Interviewer: Which surface of the target, a bacterial aldo/keto reductase, does this nanobody cover?

The target is: RRANAILGEAGFAVSAVQNHYSLLYRSSEYAGILDYCRNNNMTFFAYMVLEQGALSGRYNTTRPMPVGSDRAVKYNPVLPQLEELTKAMAEMGKEKNASVAQVAIAWAISKGAVPLIGATKVQHVLDAAKASTFMLDNDEIKRLESLADDAGIDTRGSWEASMELIS

The starting binder is: QVQLQESGGGLVQAGGSLRLSCAASGSSISNRFVGWYRQAPGKQREFVAISWVGATAYAGSVKGRFTISRDNAKNTVYLQMNSLEPEDTAVYYCNVRQGNTLYWGQGTQVTVSA

A model of the two together, with the target as the first chain:
Amino acid sequence: RRANAILGEAGFAVSAVQNHYSLLYRSSEYAGILDYCRNNNMTFFAYMVLEQGALSGRYNTTRPMPVGSDRAVKYNPVLPQLEELTKAMAEMGKEKNASVAQVAIAWAISKGAVPLIGATKVQHVLDAAKASTFMLDNDEIKRLESLADDAGIDTRGSWEASMELIS
Amino acid sequence: QVQLQESGGGLVQAGGSLRLSCAASGSSISNRFVGWYRQAPGKQREFVAISWVGATAYAGSVKGRFTISRDNAKNTVYLQMNSLEPEDTAVYYCNVRQGNTLYWGQGTQVTVSA
Repeated sequence: RRANAILGEAGFAVSAVQNHYSLLYRSSEYAGILDYCRNNNMTFFAYMVLEQGALSGRYNTTRPMPVGSDRAVKYNPVLPQLEELTKAMAEMGKEKNASVAQVAIAWAISKGAVPLIGATKVQHVLDAAKASTFMLDNDEIKRLESLADDAGIDTRGSWEASMELIS
Repeated sequence: QVQLQESGGGLVQAGGSLRLSCAASGSSISNRFVGWYRQAPGKQREFVAISWVGATAYAGSVKGRFTISRDNAKNTVYLQMNSLEPEDTAVYYCNVRQGNTLYWGQGTQVTVSA
């Protein structure tokens, strides 16, 4: 998206940043970009919040992503490592009448991000709306982040590997 | 920190309309999740409508009858309620979400008589 560049050209202050952000990829948080946006009344748009479905609760080792897709190549090998995280998300979701995907989105919202979710506009709008209606407490957030860290998944690899193949 | 003040509630006959307002102060509501909820006596508070960056969503029971909108210059969100039914009787609350914090208004009573 180019919204912040367009606003800057019209003489408005830069109002938004758009970066990859999920339980499995928190680089913008560690770089202080989330705090910067909060302190400057800027919106942080998060994309790939569900990691192309890996954090949706639909896929696991017995029900992997359909073979033959780029996402299956990237994520199917690490579905075993995600099991404890998605199980915790499902438990929290039961208490909130929410899906695993909606818990993942609620986590991103709790961090101060506005999620940009997926390819189909209608369902992802409804998921974001539902996710915004309930709160994760600090212990729940800490647990999800700890389980995501313990999963040890390198989400940089596929993106960086793609760049290395260019020549 | 955001402070919210609802207004526009009252008594109306079934089939009528009301427009609720939620004036925000202390911080801009631009690009925030801003919502309307309602609570009838003896019931749990329920979702009515929500608005954020270019998007809205509604509870099924009010879709097509209620419209959420906002005026960012006035830092105010609205709920236009048409074709009101007695089942819409409740205290209506607005909220705004900032990270993991919800700020609530005090509520405004809407009563729909048969």

Designer: A largely hydrophobic patch of helices and loops. The target's Ile109 and Pro115 meet the binder's CDR1, Val125 to Ala129 meet CDR2, and Ser132 to Leu136 meet CDR3. Numbering runs sequentially along each chain, without an antibody scheme. All structures and outcomes here are computed, with no experimental check.

Interviewer: How does the first candidate, p.Ala57Val with p.Thr101Asn, affect binding strength?

Designer: Predicted strength increases, making this the current lead. In CDR2, Ala57 only grazes the target's Leu126 and Ala129, while the larger valine rests against both. Position 101 in CDR3 skims the target's Met135 either way. Valine is the likelier contributor, though neither mutation is isolated.

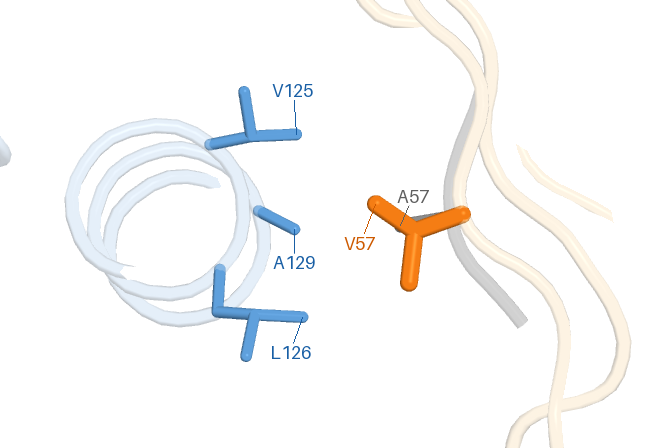
The p.Ala57Val mutation beside Val125, Leu126 and Ala129, with the old side chain gray, the new one orange and target residues blue. Throughout, dashed lines are the polar contacts of just the one model drawn; the text follows the consensus of the predictions, so the two can differ.

Interviewer: Does p.Phe33Trp reduce affinity?

Designer: Yes, predicted affinity drops sharply. Phe33 in CDR1 nestles against the target's Ile109, Pro115 and Ser132. With tryptophan, no reliable binding arrangement emerges, so the larger ring may be hard to seat in this candidate.

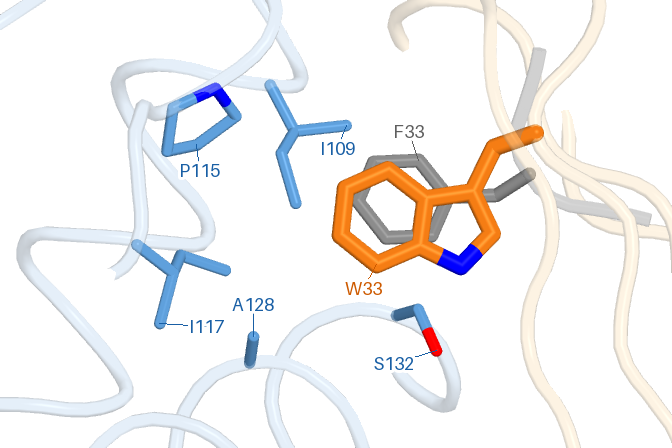
The p.Phe33Trp mutation near the target's Ile109, Pro115 and Ser132.

Interviewer: Is p.Arg97Leu with p.Leu102Val an improvement or a liability?

Designer: A serious predicted liability, with no dependable pose. In CDR3, Arg97 contacts the target's Ile109 and Met135 and hydrogen-bonds to the backbone of Ala131, Ser132 and Phe134. Leucine's side chain cannot make those bonds, which probably matters more than trimming Leu102, a residue that just brushes Met135.

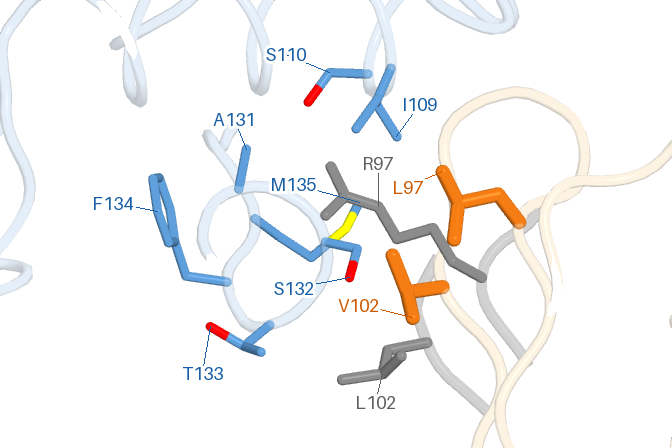
The p.Arg97Leu and p.Leu102Val mutations by the target's Ala131 to Met135.

Interviewer: Would ordering p.Ser28Ile with p.Asn101Arg give me a better binder?

Designer: No, a roughly equivalent one by prediction, so the lead stays. Position 28 in CDR1 has no lasting target contact with either residue, and arginine at 101 skims Met135 just as asparagine does.

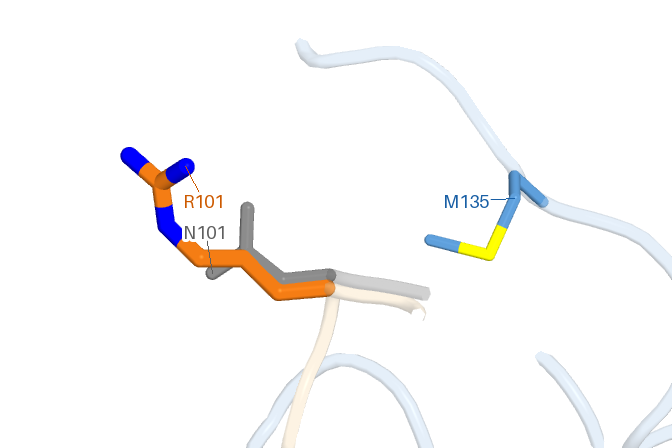
The p.Asn101Arg mutation beside the target's Met135.

Interviewer: What do p.Phe33Tyr and p.Gly99Leu do to binding?

Designer: They badly impair predicted binding, leaving the pose uncertain. Tyrosine brings a polar hydroxyl into the mostly nonpolar site of Phe33. Gly99 in CDR3 lies just off the target's Ile109, Ser110 and Gly112, where a side chain might crowd the loop. Either could be responsible.

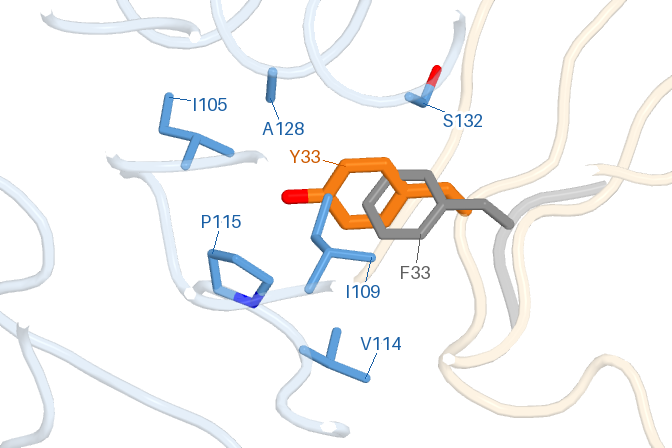
The p.Phe33Tyr mutation near the target's Ile109, Pro115 and Ser132.

Interviewer: What is the impact of p.Arg97Tyr with p.Asn100His?

Designer: Modelled binding strength falls steeply, and no convincing complex forms. Asn100 in CDR3 lies against the target's Ser110 and Met135, with a backbone-to-backbone hydrogen bond to Ser110 and another bond to the Leu136 backbone. Rings at both 97 and 100 plausibly disrupt two polar anchors at once.

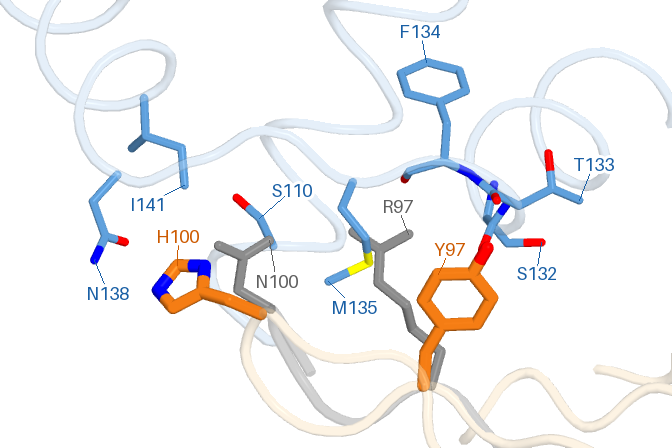
The p.Arg97Tyr and p.Asn100His mutations, laid onto the earlier pose, near the target's Ser110 and Ser132 to Met135.

Interviewer: Does p.Phe33Trp with p.Trp52Phe lower affinity?

Designer: Yes, predicted affinity is far lower, with no settled pose. Trp52 in CDR2 covers the target's Val125, Ala128 and Ala129, and phenylalanine offers less surface. But p.Phe33Trp alone already fares badly on this lead, so I can only say the smaller ring fails to rescue it.

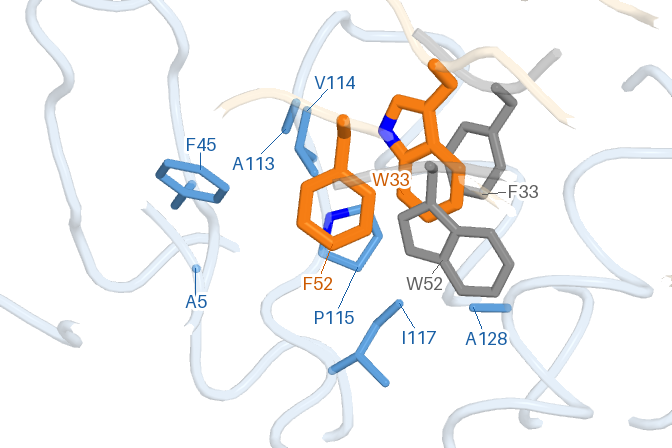
The p.Phe33Trp and p.Trp52Phe mutations near the target's Phe45, Pro115 and Ala128.

Interviewer: Does p.Asn31Ser with p.Phe33Trp help or hurt?

Designer: It hurts predicted binding greatly. Asn31 in CDR1 touches and hydrogen-bonds to the target's Thr43, which the shorter serine may struggle to match. The candidate has no trustworthy pose, and serine's effect can't be separated from tryptophan's.

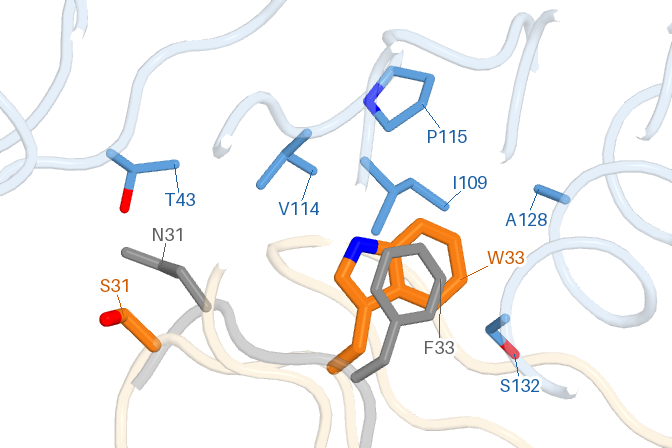
The p.Asn31Ser and p.Phe33Trp mutations near the target's Thr43, Ile109 and Pro115.

Interviewer: Would p.Arg97Phe with p.Gly99Lys be a better binder to order?

Designer: No, it is predicted to be much worse, with its placement unresolved. Phenylalanine cannot donate arginine's hydrogen bonds to the target backbone, and lysine adds bulk and charge near the target's Ile109 and Ser110. Both are plausible causes.

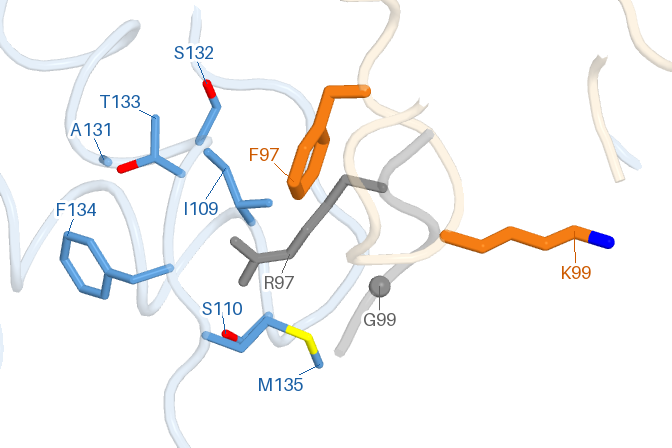
The p.Arg97Phe and p.Gly99Lys mutations near the target's Ile109, Ser110 and Ala131 to Met135.

Interviewer: Explain what p.Asn100Gln with p.Leu102Ala does.

Designer: It leaves predicted binding about unchanged and isn't kept. Glutamine stays against the target's Ser110, but trades asparagine's backbone bonds and Met135 contact for packing on Ile141 and a hydrogen bond to Asn138. Ala102 loses touch with the target, and Arg97 drops its Ala131 bond. The gains seem to offset the losses.

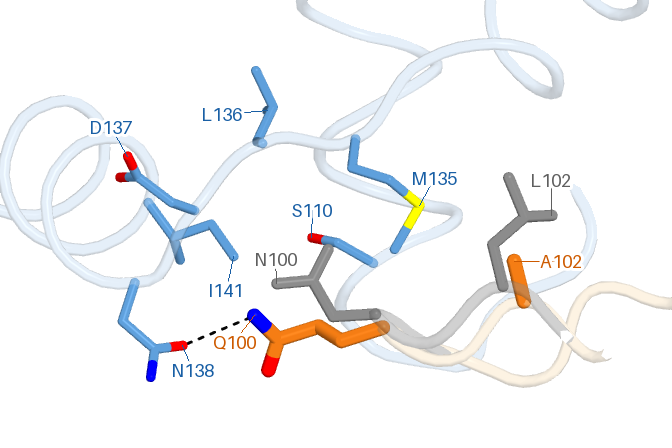
The p.Asn100Gln and p.Leu102Ala mutations near the target's Ser110, Met135, Asn138 and Ile141.

Interviewer: How does p.Asn31Ser with p.Phe33Tyr affect binding strength?

Designer: Computed strength decreases markedly. Ser31 still touches the target's Thr43 but loses the hydrogen bond. Tyr33 keeps Ile109 and Ser132 but loses Pro115. Either loss could loosen CDR1's hold.

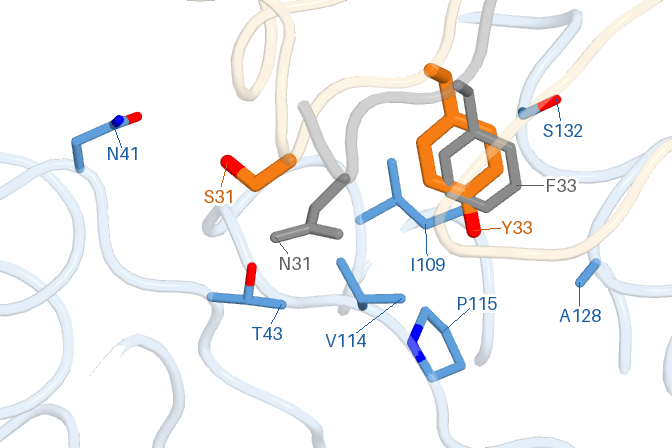
The p.Asn31Ser and p.Phe33Tyr mutations near the target's Thr43, Ile109, Pro115 and Ser132.

Interviewer: Does p.Leu102Met reduce affinity?

Designer: No, predicted affinity increases, and this becomes the current lead. Where leucine just brushes the target's Met135, methionine lies along Thr133, Phe134 and Met135, probably because its unbranched chain reaches further. The binder's framework Tyr37 also gains contact with Thr133, while Arg97 gives up Met135.

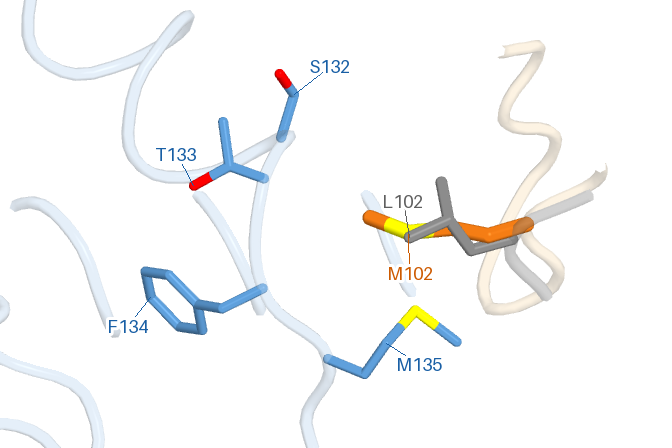
The p.Leu102Met mutation beside the target's Thr133, Phe134 and Met135.

Interviewer: Is p.Arg32Asp with p.Arg97Leu an asset or a liability?

Designer: A major predicted liability, without a credible pose. Arg32 in CDR1 hydrogen-bonds to the target's Asn41, and aspartate is shorter and oppositely charged. Leucine again removes the side chain that bonds to the target backbone, which I suspect is the larger cost.

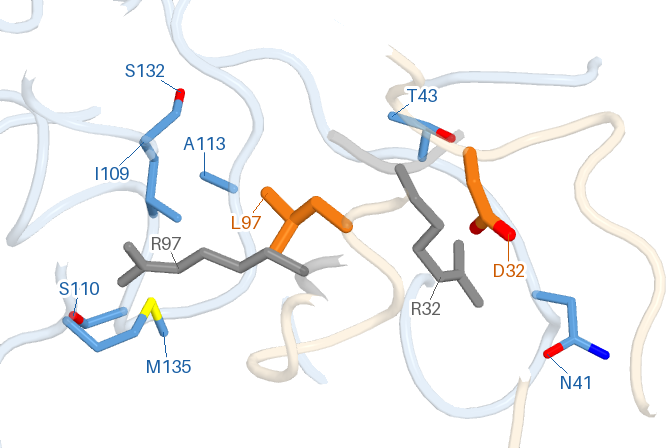
The p.Arg32Asp and p.Arg97Leu mutations near the target's Asn41, Ile109 and Ser132.

Interviewer: Would ordering p.Arg32Lys with p.Arg97Gly get me a better binder?

Designer: No, a far worse one by prediction, again with no clear pose. Lysine preserves the charge at 32, but glycine can supply neither Arg97's packing on the target's Ile109 nor its hydrogen bonds.

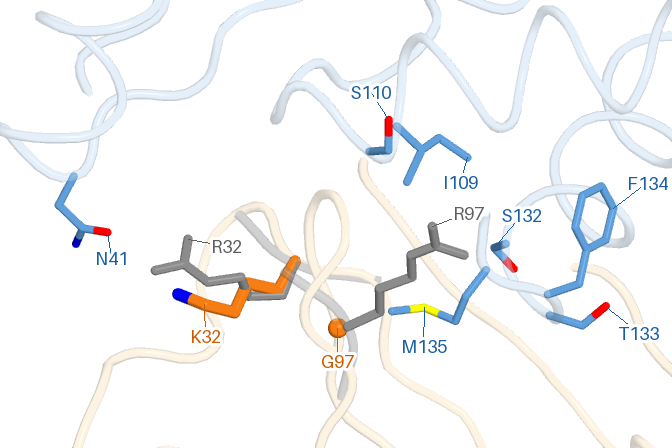
The p.Arg32Lys and p.Arg97Gly mutations, laid onto the earlier pose, near the target's Asn41, Ile109 and Ser132.

Interviewer: What does p.Arg32Lys with p.Phe33Trp do to binding?

Designer: It enhances predicted binding and becomes the current lead. Trp33 keeps the target's Ile109, Pro115 and Ser132 and also reaches Ala128. Lys32 lets go of Asn41, and Arg97 loses its Ala131 bond. So tryptophan can fit. Lys32, Met102 or both may enable that, but the contacts don't show how.

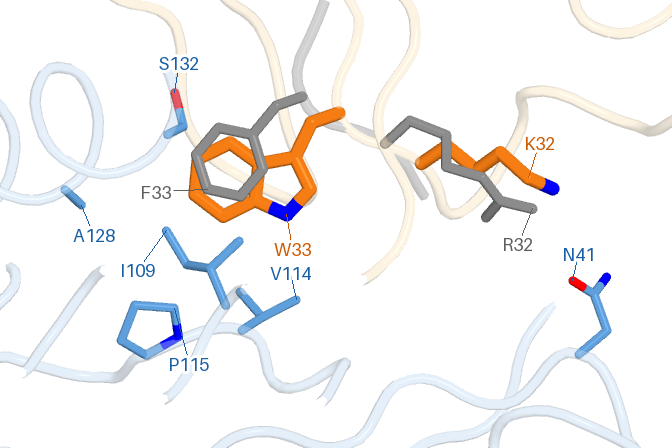
The p.Arg32Lys and p.Phe33Trp mutations near the target's Asn41, Ile109, Pro115, Ala128 and Ser132.

Interviewer: What is the impact of p.Trp52Pro with p.Met102Tyr?

Designer: Predicted strength decreases drastically, and the pose becomes unreliable. Proline removes the broad ring covering the target's Val125, Ala128 and Ala129, and may distort CDR2. Tyrosine replaces the flexible methionine against Met135 with a rigid ring. Their effects can't be separated.

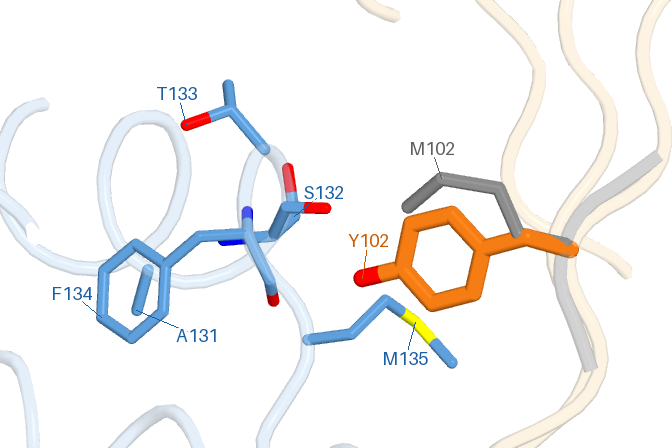
The p.Met102Tyr mutation, laid onto the earlier pose, beside the target's Ala131 to Met135.

Interviewer: Which design is best overall?

Designer: The one carrying p.Arg32Lys, p.Phe33Trp, p.Ala57Val, p.Thr101Asn and p.Leu102Met. It is predicted to bind far better than the start, with a confidently modelled interface.

Its sequence is: QVQLQESGGGLVQAGGSLRLSCAASGSSISNKWVGWYRQAPGKQREFVAISWVGATVYAGSVKGRFTISRDNAKNTVYLQMNSLEPEDTAVYYCNVRQGNNMYWGQGTQVTVSA

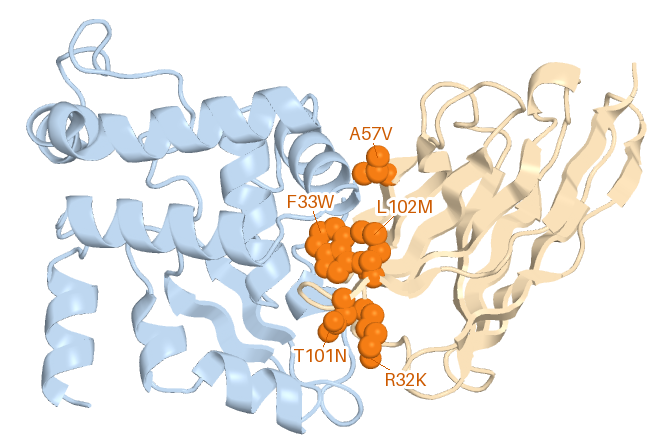
The whole final complex, with the target pale blue, the binder pale orange and side chains that differ from the start as orange spheres.

Interviewer: What does this target want from a binder?

Designer: The predictions favor hydrophobic cover with polar anchors. That means the binder's Trp52 and Val57 on the target's Val125 to Ala129 helix, flexible Met102 on Met135, and an aromatic ring at 33 against Ile109 and Pro115. Tryptophan is favored there only in the design that also has Lys32 and Met102.

For anchors, they favor Arg97 bonding to the target's Ser132 and Phe134 backbone, an amide at 100, and Asn31 near the target's Asn41 and Thr43. Binder positions 28 and 101 look tolerant. They argue against replacing Arg97, Trp52 or Gly99 and against tyrosine at 33, although each of those mutations comes paired with another.